Q: The target is a transcription-repair coupling factor from Bacteroidota, possibly a single domain of it: MISAGFVHTVYFWLKEGTTEADKAEFEKGLAGLGEIDTVQTIFFGPPAQTPRDVVDNSYGYGLTLLFKNRADQDSYQVNPDHDKFIEAHSHLWERVQVYDYLVK

The starting binder is a nanobody, numbered sequentially along its chain: QVQLQESGGGLVQAGGSLRLSCTVSGRTSSSYTLGWFRQAAGKGREFVAAMDWLIGSTYHTDSVKGRFTISKDSAKNTMYLQMNSLKPEDTAVYYCAHGLNIYRLLLAPEKLNWGQGTQVTVSS

Computed backbone of the complex, before any changes:
């Protein structure tokens, strides 16, 4: 059982004209973030497209990362492999939205 | 390799205003954070304000909130720090810094790319 105290969730809007090849590389990049030592669990994927008005279906990819605590998320944010992810893929991003919350 | 060019420092009387500029050139990712730090004589560098370039989010230390405003001109690759209501304690060398995210600026400033600094002197 993984015990996570901190949840880091990111939504990416990609630039118009992003190719399927670019998306495939971005998805490999997202999966690679899960290899960073403080990450307990990673989920990522496209919007589920559920219909209610309260559901924002406008993003391209969601990413959820579970960490033990705030310090482990801070360590992730300054990890060299996280740097490589930004350097490789941020040219695709039109908009990014982050939600960080604590597990009760 | 990222290069940072600061300008806009000078001598100003208390209560006055200055605008600092930091122009970014060279190779950088599309997403990065630019920040302002300052160092008064005999003190360490302290964080002043920062902006996420892609998102436009801004951050300020408490002592400058309401008095300093950070903004950008994307066409010129330039970040600005508008400093109003200046006080003698704002006297310092102001440095522009570049990092890949705000966490790098706040948690690991020794690994940032730094400008050369610009002197701001506020006389009483």
């Amino acid at each position: 059982m993984i015990s996570a105290g901190f949840v880091h969730t990111v939504y990416f809007w990609l630039k118009e004209g992003t190719t399927e090849a670019d998306k495939a590389e971005f998805e490999k990049g997202l999966a690679g973030l899960g290899e960073i030592d403080t990450v307990q669990t990673i989920f990522f994927g496209p919007p589920a497209q559920t219909p209610r008005d309260v559901v924002d279906n406008s993003y391209g990819y969601g990413l959820t990362l579970l960490f033990k605590n705030r310090a482990d998320q801070d360590s992730y944010q300054v990890n060299p492999d996280h740097d490589k992810f930004i350097e490789a893929h941020s040219h695709l991003w039109e908009r990014v939205q982050v939600y960080d919350y604590l597990v009760k | 390799q990222v290069q940072l060019q600061e300008s806009g420092g000078g001598l100003v009387q208390a209560g006055g205003s200055l605008r600092l500029s930091c122009t970014v050139s060279g190779r950088t990712s599309s997403s990065y954070t630019l920040g302002w730090f300052r160092q008064a004589a005999g003190k360490g560098r302290e964080f002043v304000a920062a902006m996420d370039w892609l998102i436009g989010s801004t951050y300020h230390t408490d002592s400058v909130k309401g008095r300093f405003t950070i903004s950008k001109d994307s066409a010129k690759n330039t970040m600005y720090l508008q400093m109003n209501s200046l006080k003698p304690e704002d006297t310092a060398v102001y440095y522009c810094a570049h990092g890949l995210n705000i966490y790098r600026l706040l948690l690991a400033p020794e690994k940032l790319n730094w400008g050369q600094g610009t002197q701001v002197t506020v006389s009483s």

Where do they meet?

A: Mostly on the target's helices. The nanobody's CDR3 covers Asp74, Gln77, Val78, Asp83, Ile86 and Glu87. CDR1 reaches Glu87, Ser90, His91 and the loop residue Trp93, while CDR2 meets Trp93 and the strand residue Val96. All structures here are models, and effects on binding are predicted from them rather than measured.

Q: The first mutant changes Asn101 to Leu and Leu107 to Arg in CDR3. Asn101 hydrogen-bonds to the target's Gln77, including its backbone, and Leu107 rests against the target's Asp74. What happens?

A: It ranks far lower than the start, with no reliable binding arrangement. Leucine cannot make asparagine's side-chain hydrogen bonds, but either mutation could be responsible.

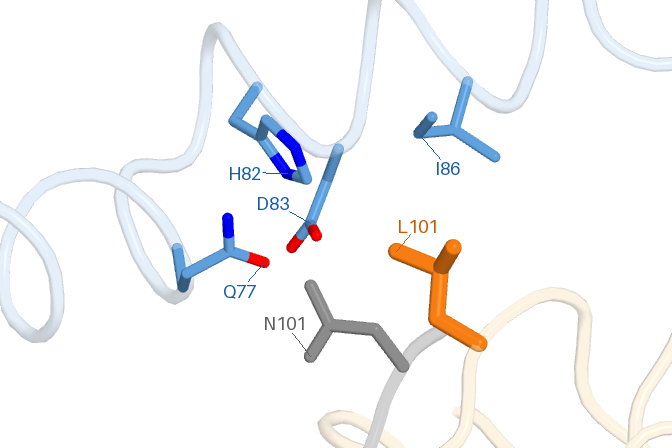
Asn101 to Leu near the target's Gln77 and Asp83, with the old side chain gray, the new one orange and target residues blue. Throughout, dashed lines are the polar contacts of just the one model drawn; the text follows the consensus of the predictions, so the two can differ.

Q: What about Leu107 to Phe alone, at that contact with the target's Asp74?

A: Predicted binding is greatly reduced. The complex has no dependable model, so it is only a guess that the rigid ring fits poorly.

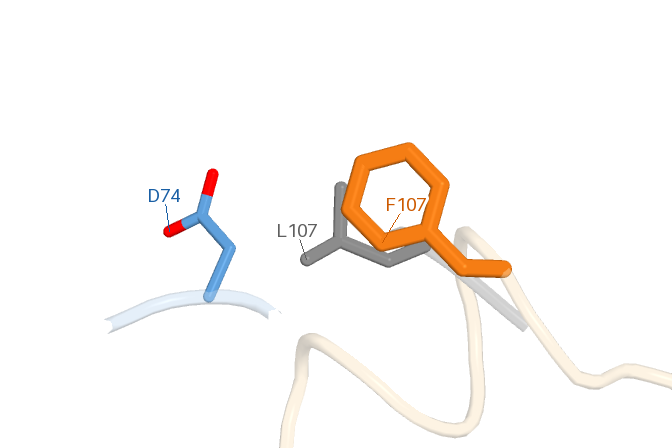
Leu107 to Phe beside the target's Asp74.

Q: In CDR1, Ser31 hydrogen-bonds through its backbone to the target's Ser90 and lies against Trp93. How does Ser31 to Ala fare?

A: It is predicted to improve binding and becomes the current lead. Both contacts survive, and a methyl group may suit the tryptophan ring better than a hydroxyl that needs a polar partner.

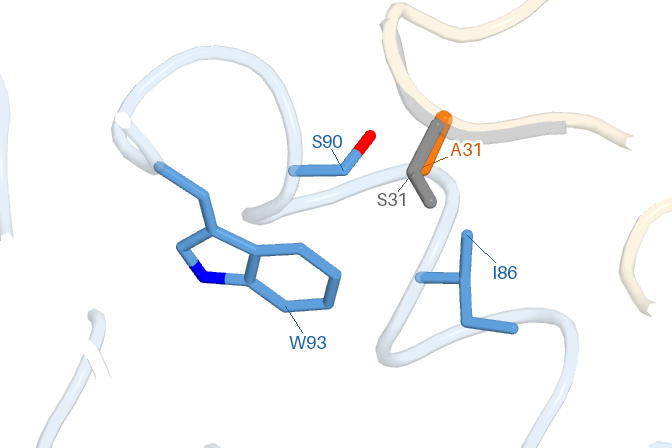
Ser31 to Ala with the target's Ile86, Ser90 and Trp93.

Q: Nearby, Ser29 touches the target's Glu87. And Ser29 to Leu?

A: That mutant ranks far below the current lead, and its placement is uncertain. A larger, greasy side chain may be awkward beside the charged glutamate.

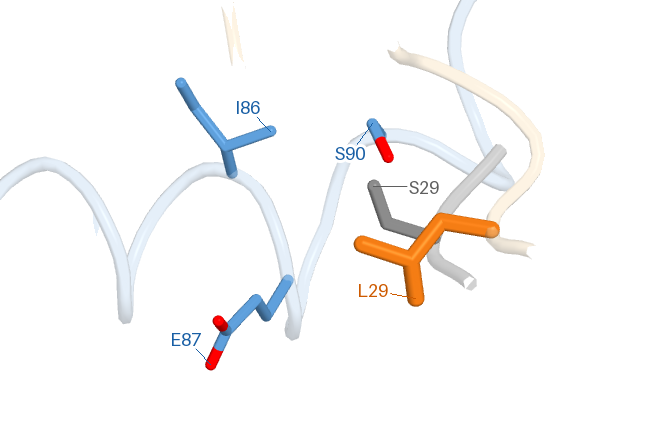
Ser29 to Leu near the target's Ile86, Glu87 and Ser90.

Q: Ser30 contacts the target's Ser90 and His91, with a backbone hydrogen bond to Ser90. What does Ser30 to Gly do?

A: It is predicted to bind better, so the current lead now carries Gly30 and Ala31. Only the hydrogen bond remains. The contacts don't explain the gain, though glycine may let the loop settle more comfortably.

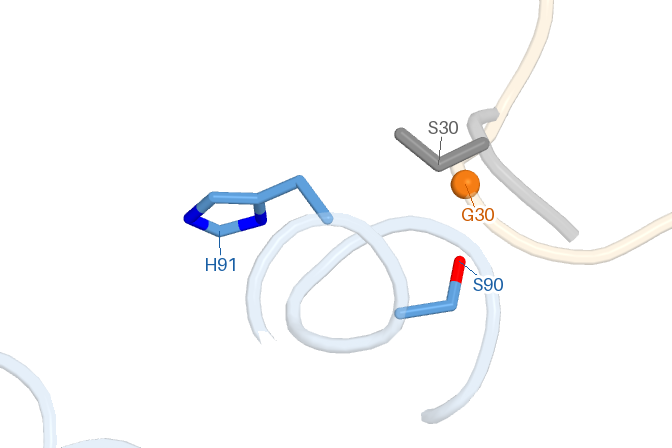
Ser30 to Gly beside the target's Ser90 and His91.

Q: In CDR3, Tyr103 lies against the target's Asp74 and Gln77. What about Tyr103 to Phe?

A: Predicted binding is reduced. The ring still meets both residues, so the contacts offer no explanation. Perhaps the hydroxyl suits these polar surroundings.

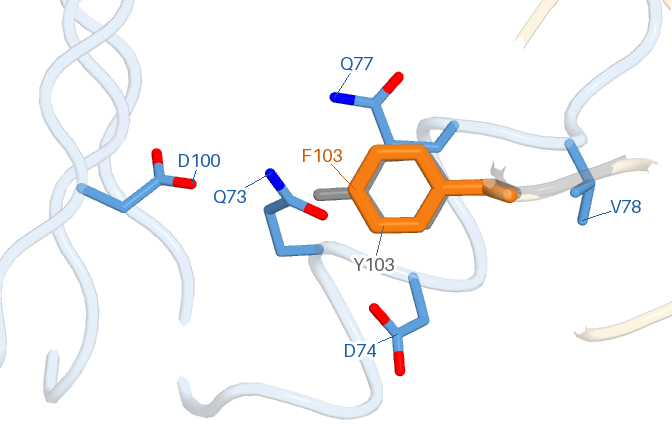
Tyr103 to Phe among the target's Gln73, Asp74, Gln77, Val78 and Asp100.

Q: Now Leu100 to Lys with Arg104 to Tyr. Leu100 nestles against the target's Asp83, Ile86 and Glu87. Arg104 touches the target's Val78, hydrogen-bonds to its backbone and forms a salt bridge with Asp83.

A: This is expected to be a much weaker binder. Lys100 pairs with Asp83 but leaves Ile86 and Glu87, while Tyr104 keeps the Val78 contacts and hydrogen-bonds to Asp83. The binder's Gly30 and Ala31 lose their hold on Ser90, and Ala31 leaves Trp93. The nanobody may have shifted, though neither mutation can be singled out.

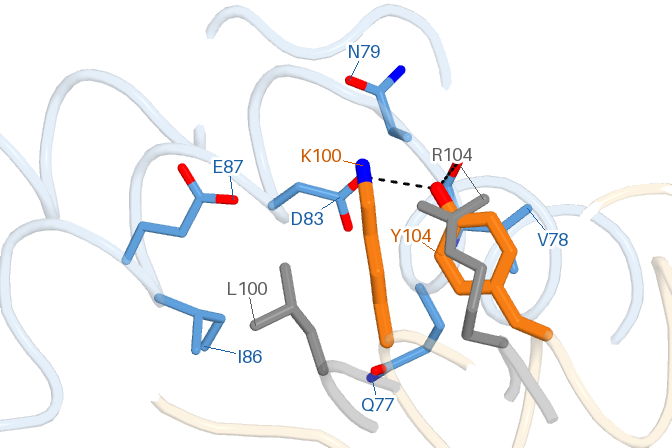
Leu100 to Lys and Arg104 to Tyr near the target's Val78, Asp83, Ile86 and Glu87.

Q: Back at the ring against the target's Asp74 and Gln77, how does Tyr103 to Ile do?

A: It ranks far lower, with no trustworthy fit. Since phenylalanine costs less, the flat ring probably matters as well as the hydroxyl.

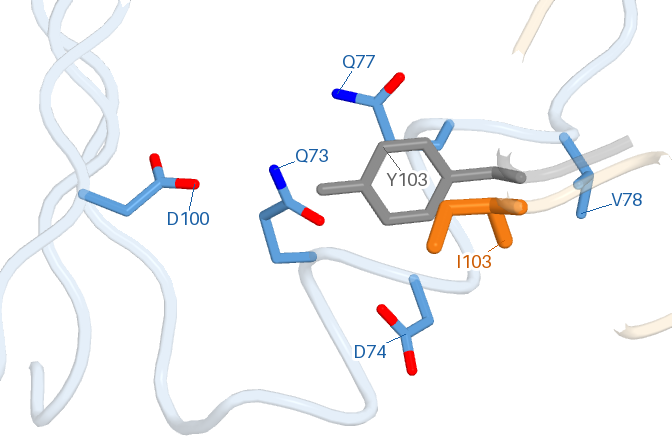
Tyr103 to Ile near the target's Asp74, Gln77 and Val78.

Q: And Arg104 to Glu, at the residue linking the target's Val78 and Asp83?

A: It is predicted to impair binding severely, and the nanobody finds no convincing position. A negative charge near Asp83 would plausibly be repelled.

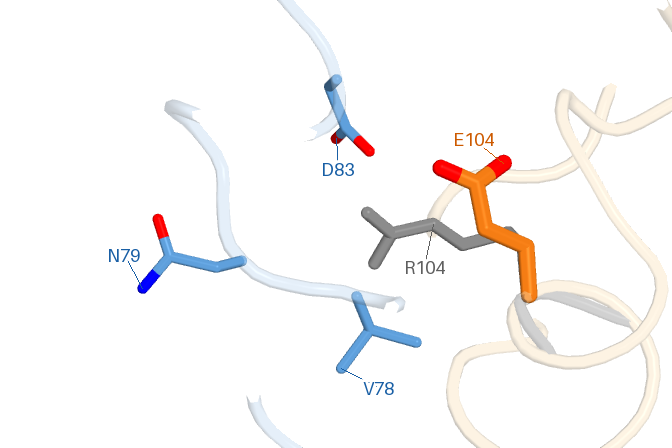
Arg104 to Glu with the target's Val78, Asn79 and Asp83.

Q: Take Gly30 to Trp with Ala31 to Met. Both original backbones bond to the target's Ser90, and Ala31 touches Trp93.

A: The pair ranks far lower and yields no reliable complex. Added bulk may keep CDR1 from approaching the target, but the two effects cannot be separated.

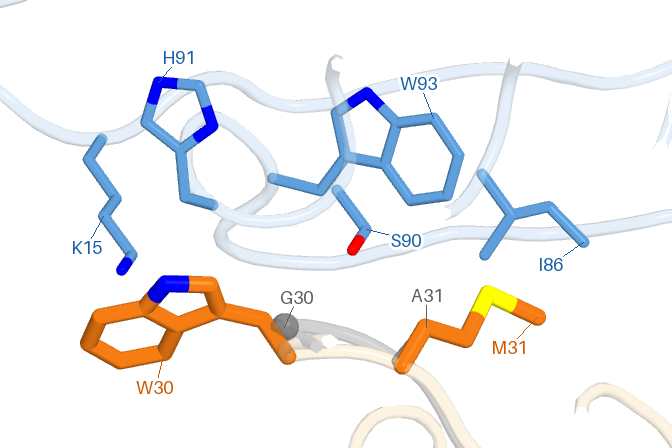
Gly30 to Trp and Ala31 to Met near the target's Ser90, His91 and Trp93.

Q: What about Arg104 to Lys, again at the target's Val78 and Asp83?

A: Predicted binding is essentially unchanged, and the current lead keeps arginine. Lysine reproduces the Val78 contacts and the salt bridge, as suits another long, positive side chain.

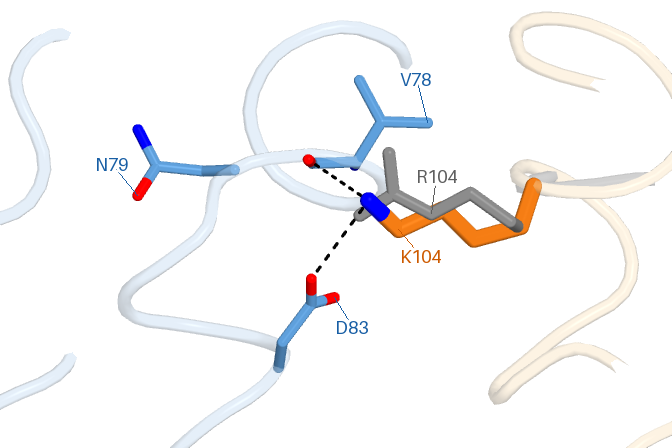
Arg104 to Lys with the target's Val78, Asn79 and Asp83.

Q: How does Leu107 to Arg fare by itself, where leucine meets the target's Asp74?

A: It is predicted to bind much worse. Arginine touches Asp74 but forms no salt bridge. Given the phenylalanine result, leucine's size and shape seem to matter here. This mutation could also account for the first mutant's drop, leaving Asn101's role unresolved.

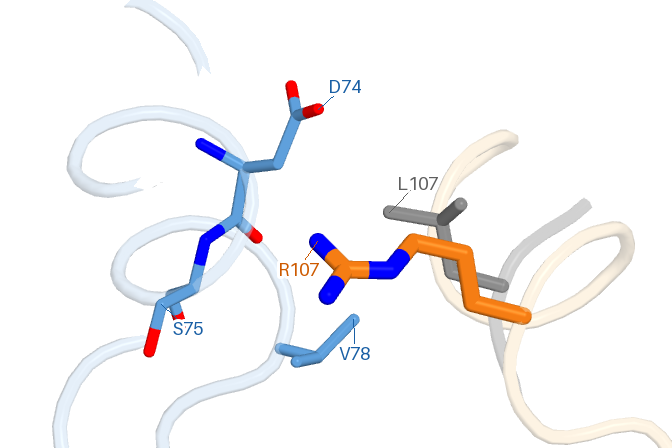
Leu107 to Arg near the target's Asp74, Ser75 and Val78.

Q: Next comes Ile55 to Asn with Arg104 to Ser. Ile55, in CDR2, only grazes the target's Val96, while Arg104 holds Val78 and Asp83.

A: This mutant ranks higher and becomes the current lead, keeping both mutations. Asn55 hydrogen-bonds to Val96's backbone. Ser104 merely brushes Val78, but the binder's Ala108 now meets that valine, and its Lys111 takes over the Val78 backbone bond and the Asp83 salt bridge. The smaller serine may make room for them, although neither mutation can be credited alone.

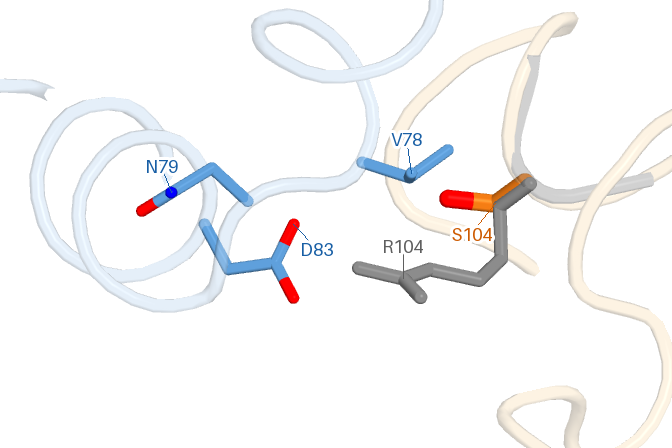
Arg104 to Ser with the target's Val78, Asn79 and Asp83.

Q: The binder's Leu100 still sits against the target's Asp83, Ile86 and Glu87. What does Leu100 to Tyr do?

A: It ranks about level, so leucine stays. Tyrosine keeps all three contacts and adds a hydrogen bond to Glu87, which the binder's Ser29 also now contacts. That bond may do little more than replace one with water.

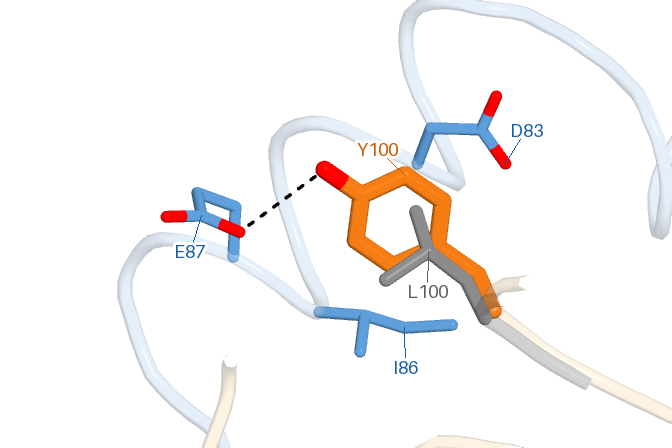
Leu100 to Tyr against the target's Asp83, Ile86 and Glu87.

Q: In CDR2, Leu54 leans on the target's Trp93. And Leu54 to Asn?

A: A weaker binder is expected. Asn54 makes no lasting contact, and neighboring Asn55 loses its bond to the target's Val96. Leucine's nonpolar contact with the ring probably steadies the loop.

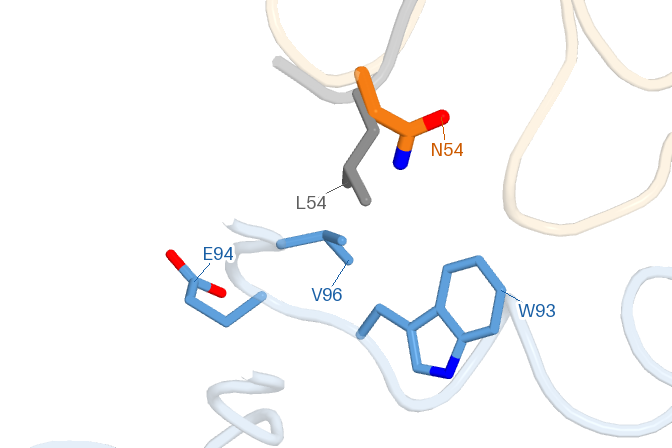
Leu54 to Asn near the target's Trp93, Glu94 and Val96.

Q: Gly30 offers just its backbone bond to the target's Ser90. What about Gly30 to Arg?

A: Predicted binding is reduced. Arginine keeps that bond, touches the target's Ser90 and His91, hydrogen-bonds to Trp93's backbone and forms a salt bridge with Glu94. However, it also approaches the target's positive Lys15. Repulsion, or the loss of glycine's flexibility, may outweigh the additions.

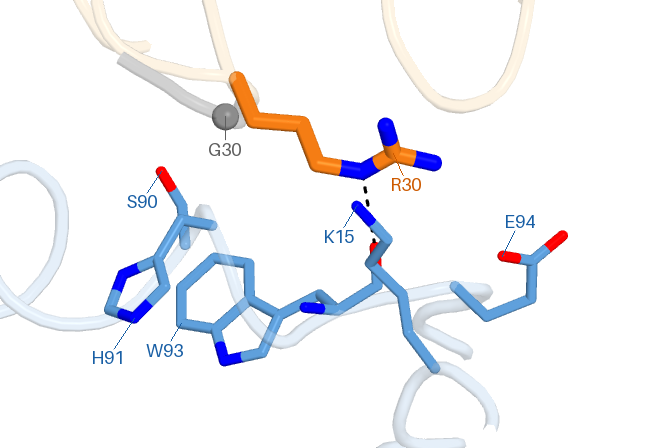
Gly30 to Arg among the target's Lys15, Ser90, His91, Trp93 and Glu94.

Q: Consider Ser29 to Leu with Ala31 to Val. Ser29 lightly brushes the target's Ile86, Glu87 and Ser90, while Ala31 bonds to Ser90 and touches Trp93.

A: It ranks far lower. Leu29 meets Glu87, and Val31 touches Ser90 and Trp93 but lacks the backbone bond. Elsewhere, the binder's Leu54 loses Trp93, Asn55 loses Val96 and Leu100 loses Glu87, suggesting that crowding displaces the loops. Leu29 already ranks far lower alone, so valine's share is unclear.

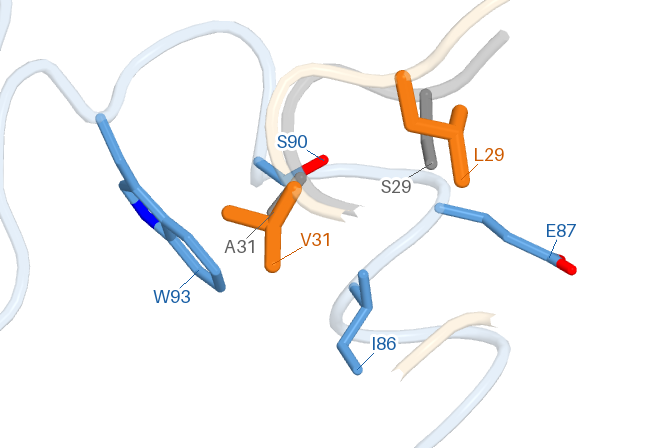
Ser29 to Leu and Ala31 to Val near the target's Ile86, Glu87, Ser90 and Trp93.

Q: Which design is best overall?

A: The one combining Ser30 to Gly, Ser31 to Ala, Ile55 to Asn and Arg104 to Ser. It has a confidently modelled interface and is predicted to bind far better than the start: QVQLQESGGGLVQAGGSLRLSCTVSGRTSGAYTLGWFRQAAGKGREFVAAMDWLNGSTYHTDSVKGRFTISKDSAKNTMYLQMNSLKPEDTAVYYCAHGLNIYSLLLAPEKLNWGQGTQVTVSS

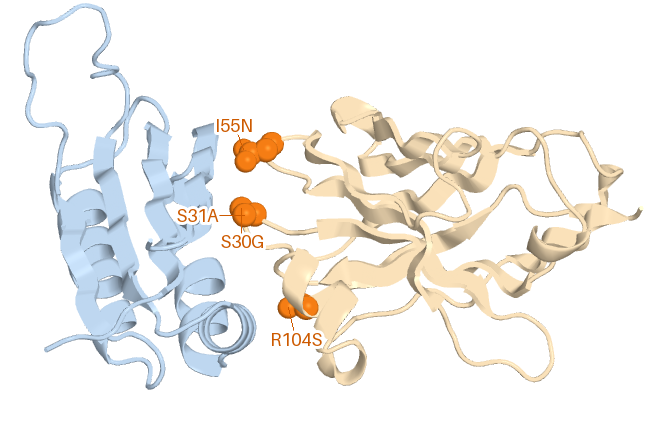
The final complex, with the target pale blue, the binder pale orange and side chains that differ from the start as orange spheres.

Q: What does this target want from a binder?

A: The predictions favor small CDR1 residues: serine over leucine at 29, and Gly30 and Ala31, whose backbones bond to the target's Ser90. In CDR2, they favor nonpolar Leu54 against the target's Trp93. Polar Asn55 reaches Val96's backbone, though its benefit appears only together with Ser104.

In CDR3, position 100 accepts leucine or tyrosine across the target's Asp83, Ile86 and Glu87. The target's Asp74 and Gln77 are best served by Tyr103's ring and hydroxyl, with Leu107 against Asp74 and Asn101 bonding to Gln77. Every lead also offers a positive charge to the target's Asp83 and a hydrogen bond to Val78's backbone, from either Arg104 or Lys111.

The predictions disfavor bulk in CDR1, glutamate at 104, asparagine at 54, and the replacements tried for Tyr103 and Leu107. Extra contacts alone do not ensure better predicted binding, particularly when others are lost elsewhere.